# Side-chain changes in a minibinder against an archaeal acetyltransferase

The target was an archaeal ribosomal-protein-alanine acetyltransferase.

Target sequence: MSRLVRIRPFELDDSREILEIEEAVFHEPNPLLYAMIESRPMEGFIVAEEGGEVVGYLLGALYMDEARILLLAVKEGYRRRGIGSMLVKEYVDSVRGRASMVRLEVRASNLAAQTFYFKQGFKFLGMVSNYYRNGDNAYIMVKPMENMTLLL

Starting binder sequence: DESERRLRLVKKVVDYLDDNIEVELDEDEKIIRLIDPDGERYEFPLDGVSDNELLYDVIFFVLDRRASKGGKPKGDRSHVAVD

Modelled complex:
Amino acid sequence: MSRLVRIRPFELDDSREILEIEEAVFHEPNPLLYAMIESRPMEGFIVAEEGGEVVGYLLGALYMDEARILLLAVKEGYRRRGIGSMLVKEYVDSVRGRASMVRLEVRASNLAAQTFYFKQGFKFLGMVSNYYRNGDNAYIMVKPMENMTLLL
Amino acid sequence: DESERRLRLVKKVVDYLDDNIEVELDEDEKIIRLIDPDGERYEFPLDGVSDNELLYDVIFFVLDRRASKGGKPKGDRSHVAVD
């Protein structure tokens, strides 16, 4: 019988497991995650849990009418199971009615992330030249959040 | 103290987003000031805002500025291992 994956709000007890997901790839703490954990965000910080284990997370932010996905990660060994899609869907649903768009930046060379976000209904908005230290460009991707009723 | 704690939080965020931006605290005016490499200064009031509001103000400001002027982020961690 398959274990269910549950998407739920971040809780302080998740902190070590979340930091471990990042550290497994980068071998150092993520300063943004540290700051957001210390600030105890009320919303936009969600985790994916399977069998009591944190297997992914999303950090989003909402300011005025613009929401952003700042971080998204799925634990190695749990990828290609739709967990990333579940996290994005939950976040997008959580800001519906309050945000006019969900926005993110992704490295132009990261085709996997671009394809993933296209499948979630994100579209290219623009490009920022030399955004990253090595000179790579960033694509800005946006998902419009207008209600089902369009005014066009 | 409370202002110094908030300074440390903002420094962590700014260091992640664009480590060429300098962050300082003005205790007398109760503001945090961001100073970019061009010498331009941006101020964020501490009174009347929560930790989350302060951090989100800073995050959105720095990201919008990076989009218009190009930033040099310390790491590329935003979308690790998407589905």

Every structure and binding outcome here was computed rather than measured.

## Design 1: K12L

K12, in the binder's first helix, lay against target P31 and A35 and formed a salt bridge with E38. Replacing it with leucine brought a predicted gain of affinity.

L12 gave up the salt bridge but kept the contacts with P31 and A35, a nonpolar patch that probably suited leucine better than lysine. K12L was carried forward as the baseline, the best design so far.

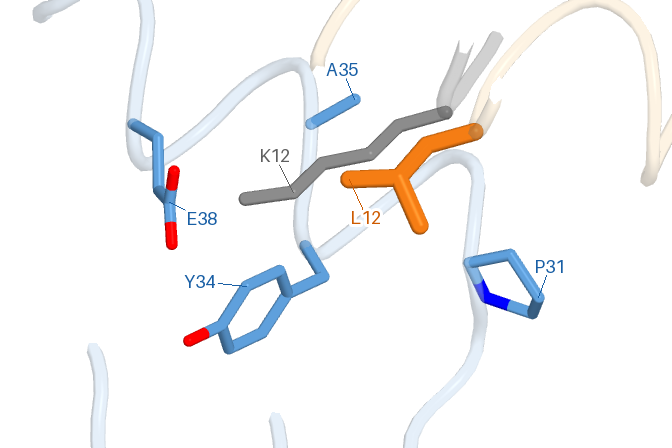
K12L beside target P31, Y34, A35 and E38, with the old side chain gray, the new one orange and the target's residues blue. Dashes in these pictures mark polar contacts in a single prediction; only those that persist from model to model count as bonds in the text.

## Design 2: Y16F and V80S

Binder Y16, in the first helix, touched target N30, P31 and L32. V80, in the binder's tail loop, met target F26 and A73 and made backbone hydrogen bonds with L72 and V74. Predicted binding was impaired.

No reliable pose emerged. Serine may have been too small and polar for valine's site, but the two changes could not be separated.

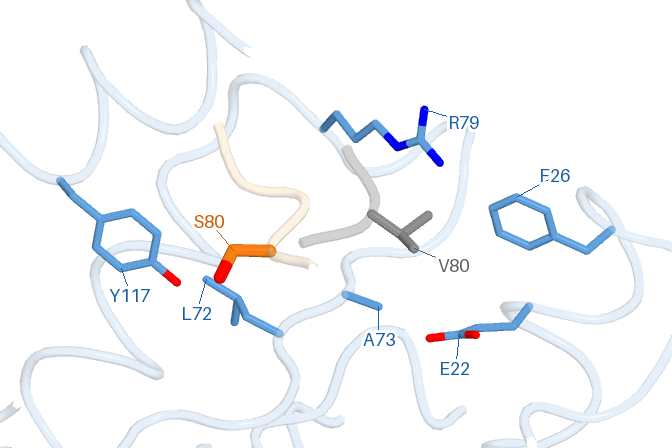
V80S laid onto the earlier design's pose, near target F26, L72 and A73.

## Design 3: Y16F and S78A

Here Y16F was paired with a change at tail residue S78, whose backbone hydrogen-bonded with target L72. This variant was expected to bind more weakly than the baseline.

Its placement was also uncertain. Each change removed a hydroxyl group, but there were no dependable contacts to show which mattered.

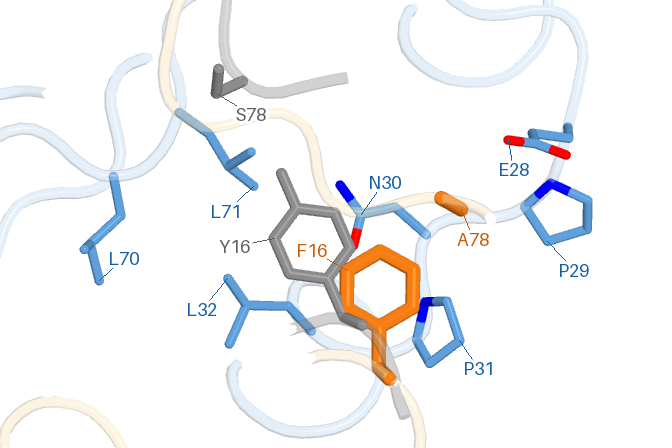
Y16F and S78A with target N30, P31, L32, L70 and L71.

## Design 4: H79Q and D83Q

In the binder's tail, H79 touched target L104, V106 and Y117 and hydrogen-bonded to Y117 and the E105 backbone. The terminal D83 touched target F116 and hydrogen-bonded to S85 and the G82 backbone. The predicted outcome was a loss of affinity.

Q79 kept L104 and the Y117 bond, but lost V106 and traded the E105 bond for one to the target's I69 backbone. Q83 held only a backbone bond with target R80. Glutamine may have filled the histidine's site less well, although either change could have been responsible.

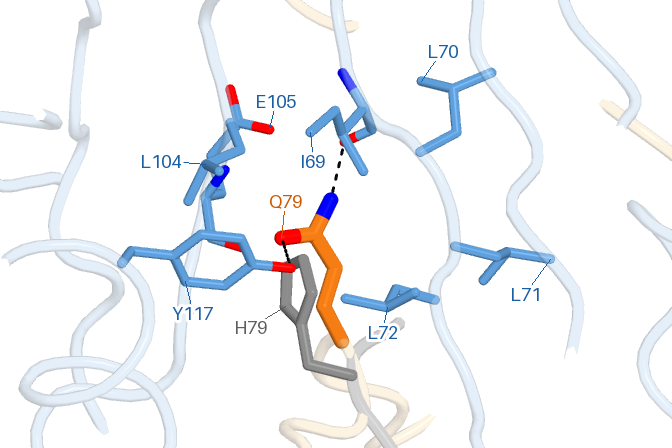
H79Q among target I69, L104, E105 and Y117.

## Design 5: K72R

Binder loop residue K72 only grazed target Y131, Y132 and R133. With arginine there, modelled binding was essentially preserved.

R72 lay against target R133 and made a backbone hydrogen bond to it, but also brought like charges close together. These effects may have cancelled, and the baseline stayed unchanged.

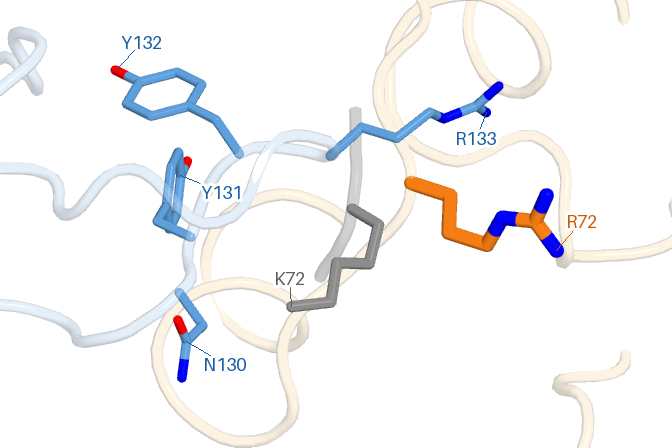
K72R beside target Y131, Y132 and R133.

## Design 6: Y16F

This design changed only binder Y16, the neighbor of target N30, P31 and L32. It was predicted to be a weaker binder than the baseline.

F16 touched the same residues, so the contacts did not explain the apparent value of the hydroxyl. The pose survived, suggesting that V80S and S78A had contributed to the uncertain placements earlier.

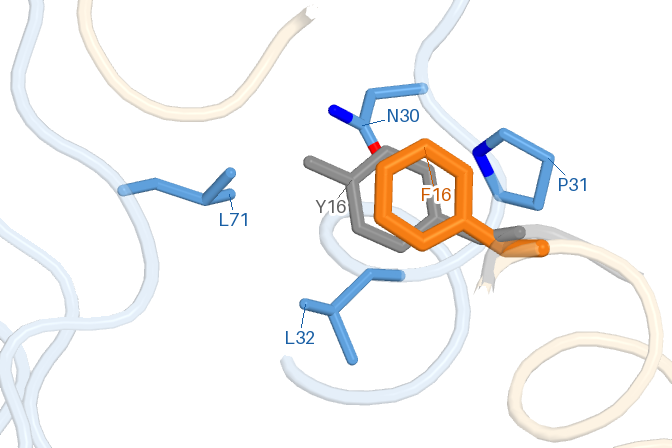
Y16F against target N30, P31 and L32.

## Design 7: I59V and F60M

In the binder's second helix, I59 rested on target L70, and F60 on A61, Y63 and R68. The calculation gave a large loss of affinity.

The binder had no dependable pose. Shortening one side chain and removing the other's aromatic ring probably weakened nonpolar packing, though neither change was tested alone.

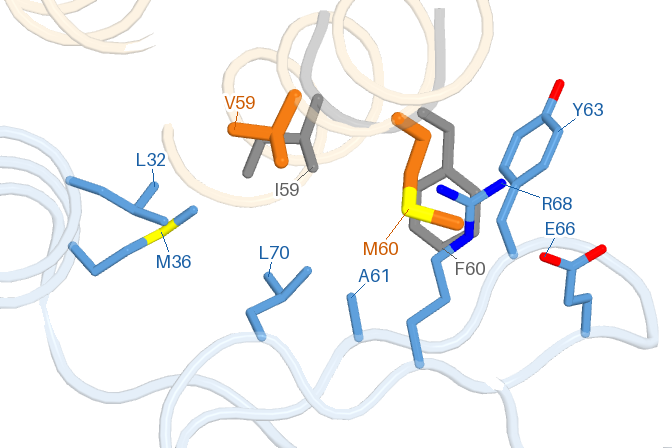
I59V and F60M facing target A61, Y63, R68 and L70.

## Design 8: Y16R and V82K

Binder Y16 covered target N30, P31 and L32, while tail residue V82 nestled against target L72, A113 and F116. Computed binding was impaired.

The pose shifted, R16 retained only P31, and K82 found no stable partner. Both changes put a long, positive side chain on a largely nonpolar surface, a likely mismatch at either site.

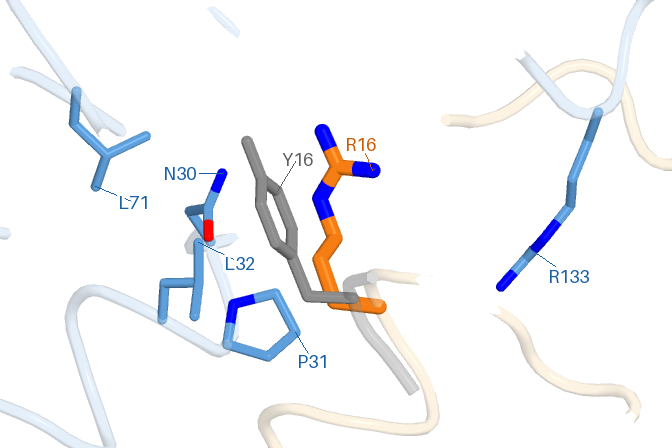
Y16R near target N30, P31, L32 and R133.

## Design 9: N52Q

N52, in the binder's second helix, hydrogen-bonded to target S39. The glutamine variant was predicted to bind about as well as the baseline.

Q52 instead touched target P41 and bonded to the M42 backbone. One polar contact apparently substituted for another, and the change was not kept.

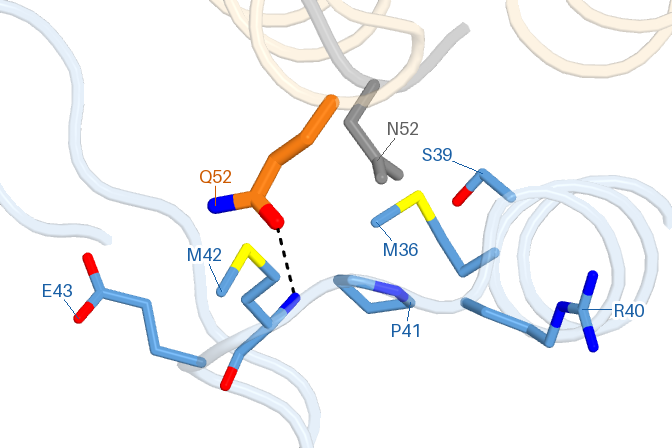
N52Q beside target S39, P41 and M42.

## Design 10: L9Q

L9, in the binder's first helix, leaned on target A35 and E38. Glutamine there led to a large predicted loss of affinity.

No trustworthy pose was found. A polar amide was probably a poor replacement for leucine against the methyl group of target A35.

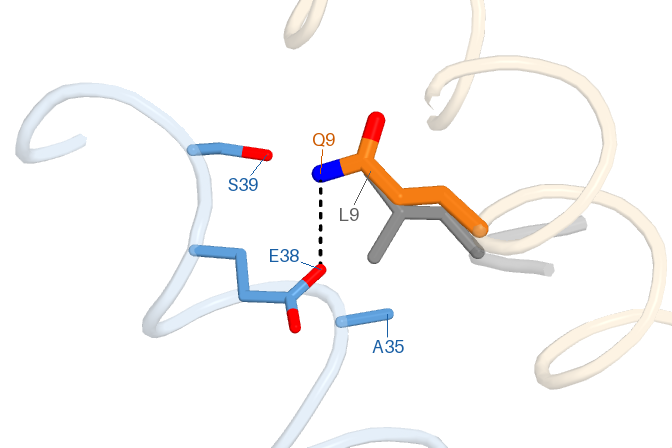
L9Q near target A35, E38 and S39.

## Design 11: S78F

Binder S78 contributed a backbone hydrogen bond with target L72. With phenylalanine in its place, predicted binding was impaired.

F78 merely brushed target L70 and L71, and binder V82 lost contact with target L72. The bulky ring may have disturbed the tail while adding little packing of its own.

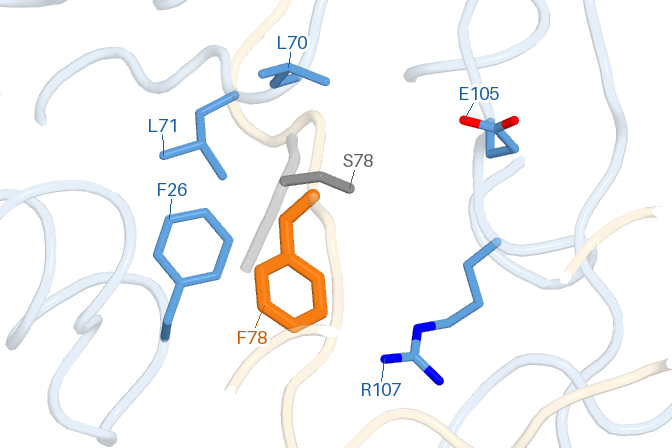
S78F among target F26, L70, L71, E105 and R107.

## Design 12: K74L

Binder loop residue K74 had only marginal contact with target R133. The leucine variant was modelled as a weaker binder than the baseline.

L74 reached target Y131, but binder P73 lost that residue, binder D76 lost target Y132, and binder V82 lost target L72. Although other contacts formed, the rearrangement seemed to cost more than it returned.

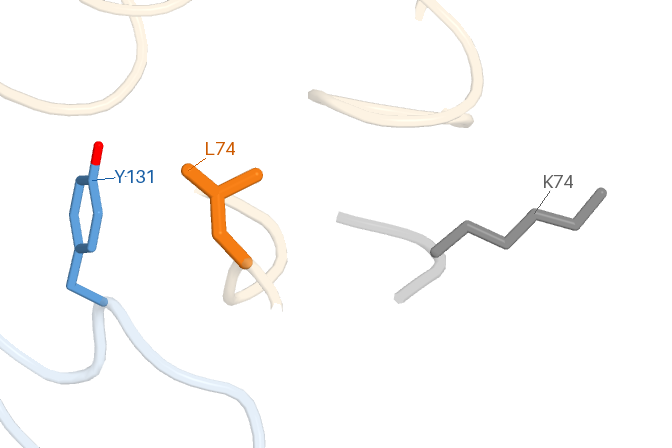
K74L beside target Y131, with the old binder laid onto the new pose.

## Design 13: L9H and A81M

Binder L9 sat against target A35 and E38, and tail residue A81 touched target R79. The pair of changes produced a predicted loss of affinity.

M81 spread across target E22, V25, A73 and R79 and made a backbone bond with V74. H9 hydrogen-bonded to target E38 but left A35. As with L9Q, a polar residue at position 9 may have been costly, which left the effect of M81 unknown.

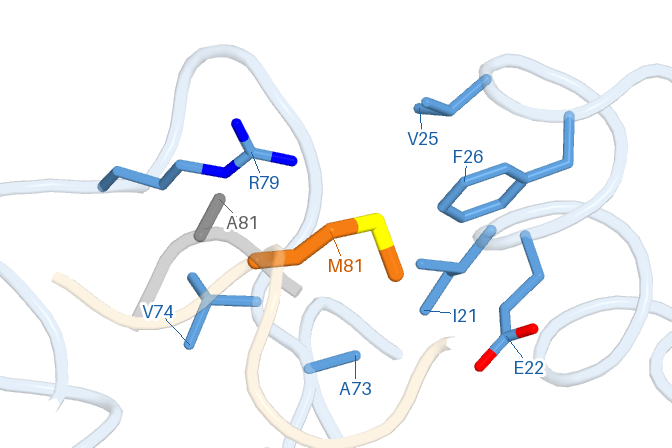
A81M among target E22, V25, A73, V74 and R79.

## Design 14: L63V

L63, in the binder's second helix, lay along target R68. With valine, computed binding was severely impaired.

The model could not place the binder with confidence. Valine is shorter and less favorable in helices than leucine, so it may have compromised the helix or its packing. The R68 contact alone hardly explained so large an effect.

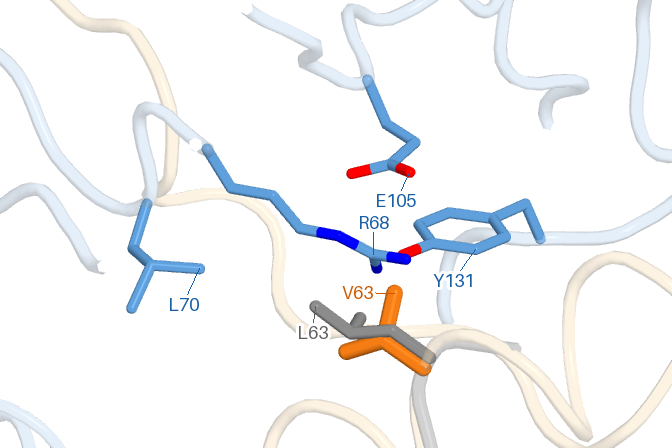
L63V near target R68, L70, E105 and Y131.

## Design 15: R8W and P73H

R8, in the binder's first helix, formed a salt bridge with target E38, and binder loop residue P73 touched target Y131 and Y132. This variant was expected to bind more weakly than the baseline.

W8 exchanged the salt bridge for contact with target Y34. H73 kept Y131, lost Y132 and gained a backbone bond with R133. Losing either the charge pair or proline's rigidity could have accounted for the result.

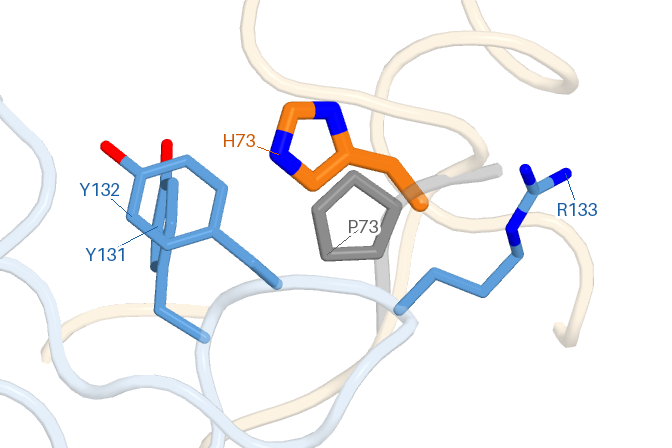
P73H beside target Y131, Y132 and R133.

## Design 16: D57P and D83Q

D57, in the binder's second helix, scarcely reached target Y63. Binder D83 touched target F116 and hydrogen-bonded to S85 and the G82 backbone. The predicted outcome was a large gain of affinity.

P57 settled against target Y63, while Q83 held just a backbone bond with target G82. Binder D64 gained a salt bridge with target R103 and binder A67 reached target V128, although binder Y56 lost target M36 and binder L63 lost target R68.

Proline may have offered the tyrosine ring a better surface than aspartate did, and perhaps adjusted the helix. D83Q had also appeared in design 4, which was predicted to bind more weakly, but neither change was tried alone, so the credit belonged to the pair. Both were kept.

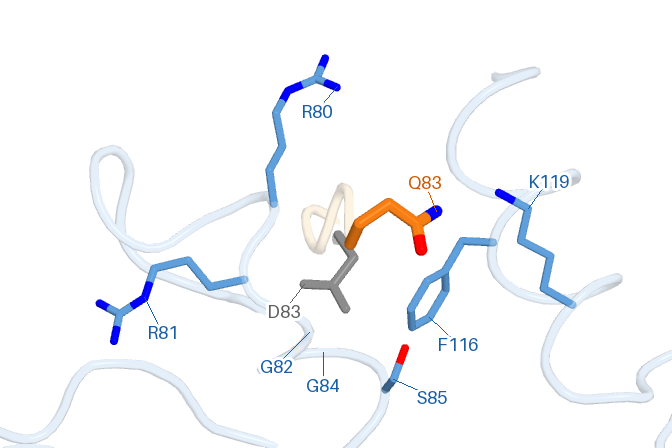
D83Q near target R80, G82, S85 and F116.

## The final design

Design 16 was the best overall, carrying K12L, D57P and D83Q. It had a confidently modelled interface and was predicted to bind far better than the starting design.

Final binder sequence: DESERRLRLVKLVVDYLDDNIEVELDEDEKIIRLIDPDGERYEFPLDGVSDNELLYPVIFFVLDRRASKGGKPKGDRSHVAVQ

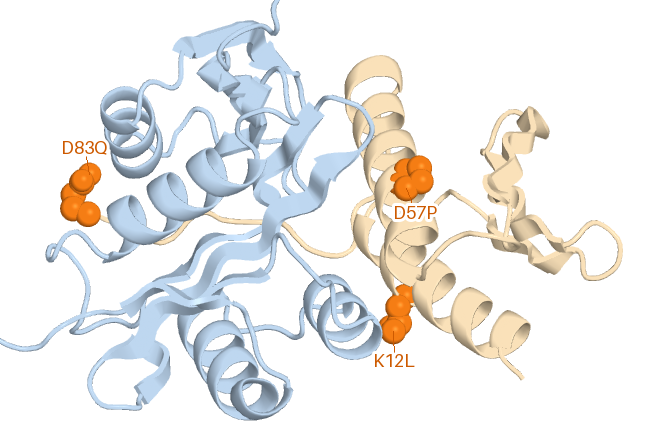
The whole final complex, with the target pale blue, the binder pale orange and the side chains that differ from the start as orange spheres.

## What this target wants from a binder

In the binder's first helix, the predictions favored leucine at positions 9 and 12 and tyrosine at 16, covering the target surface around P31, L32 and A35. Polar replacements at 9 were disfavored, as was phenylalanine at 16.

In the second helix, they favored keeping I59, F60 and L63, with P57 against target Y63 when accompanied by Q83. Binder D64 supplied a negative partner for target R68 and R103. Trimming this helix's nonpolar side chains was especially costly in the models, whereas position 52 accepted either asparagine or glutamine.

In the binder's loop and tail, the predictions favored retaining K74 and S78, while position 72 tolerated lysine or arginine. Paired changes gave less direct support for P73, V80, V82 and H79, whose ring sat among target L104, V106 and Y117. The tail also relied on backbone hydrogen bonds to target L72, V74 and G82. Larger side chains there brought no predicted benefit merely by reaching more of the target, and those that displaced neighboring contacts were best avoided.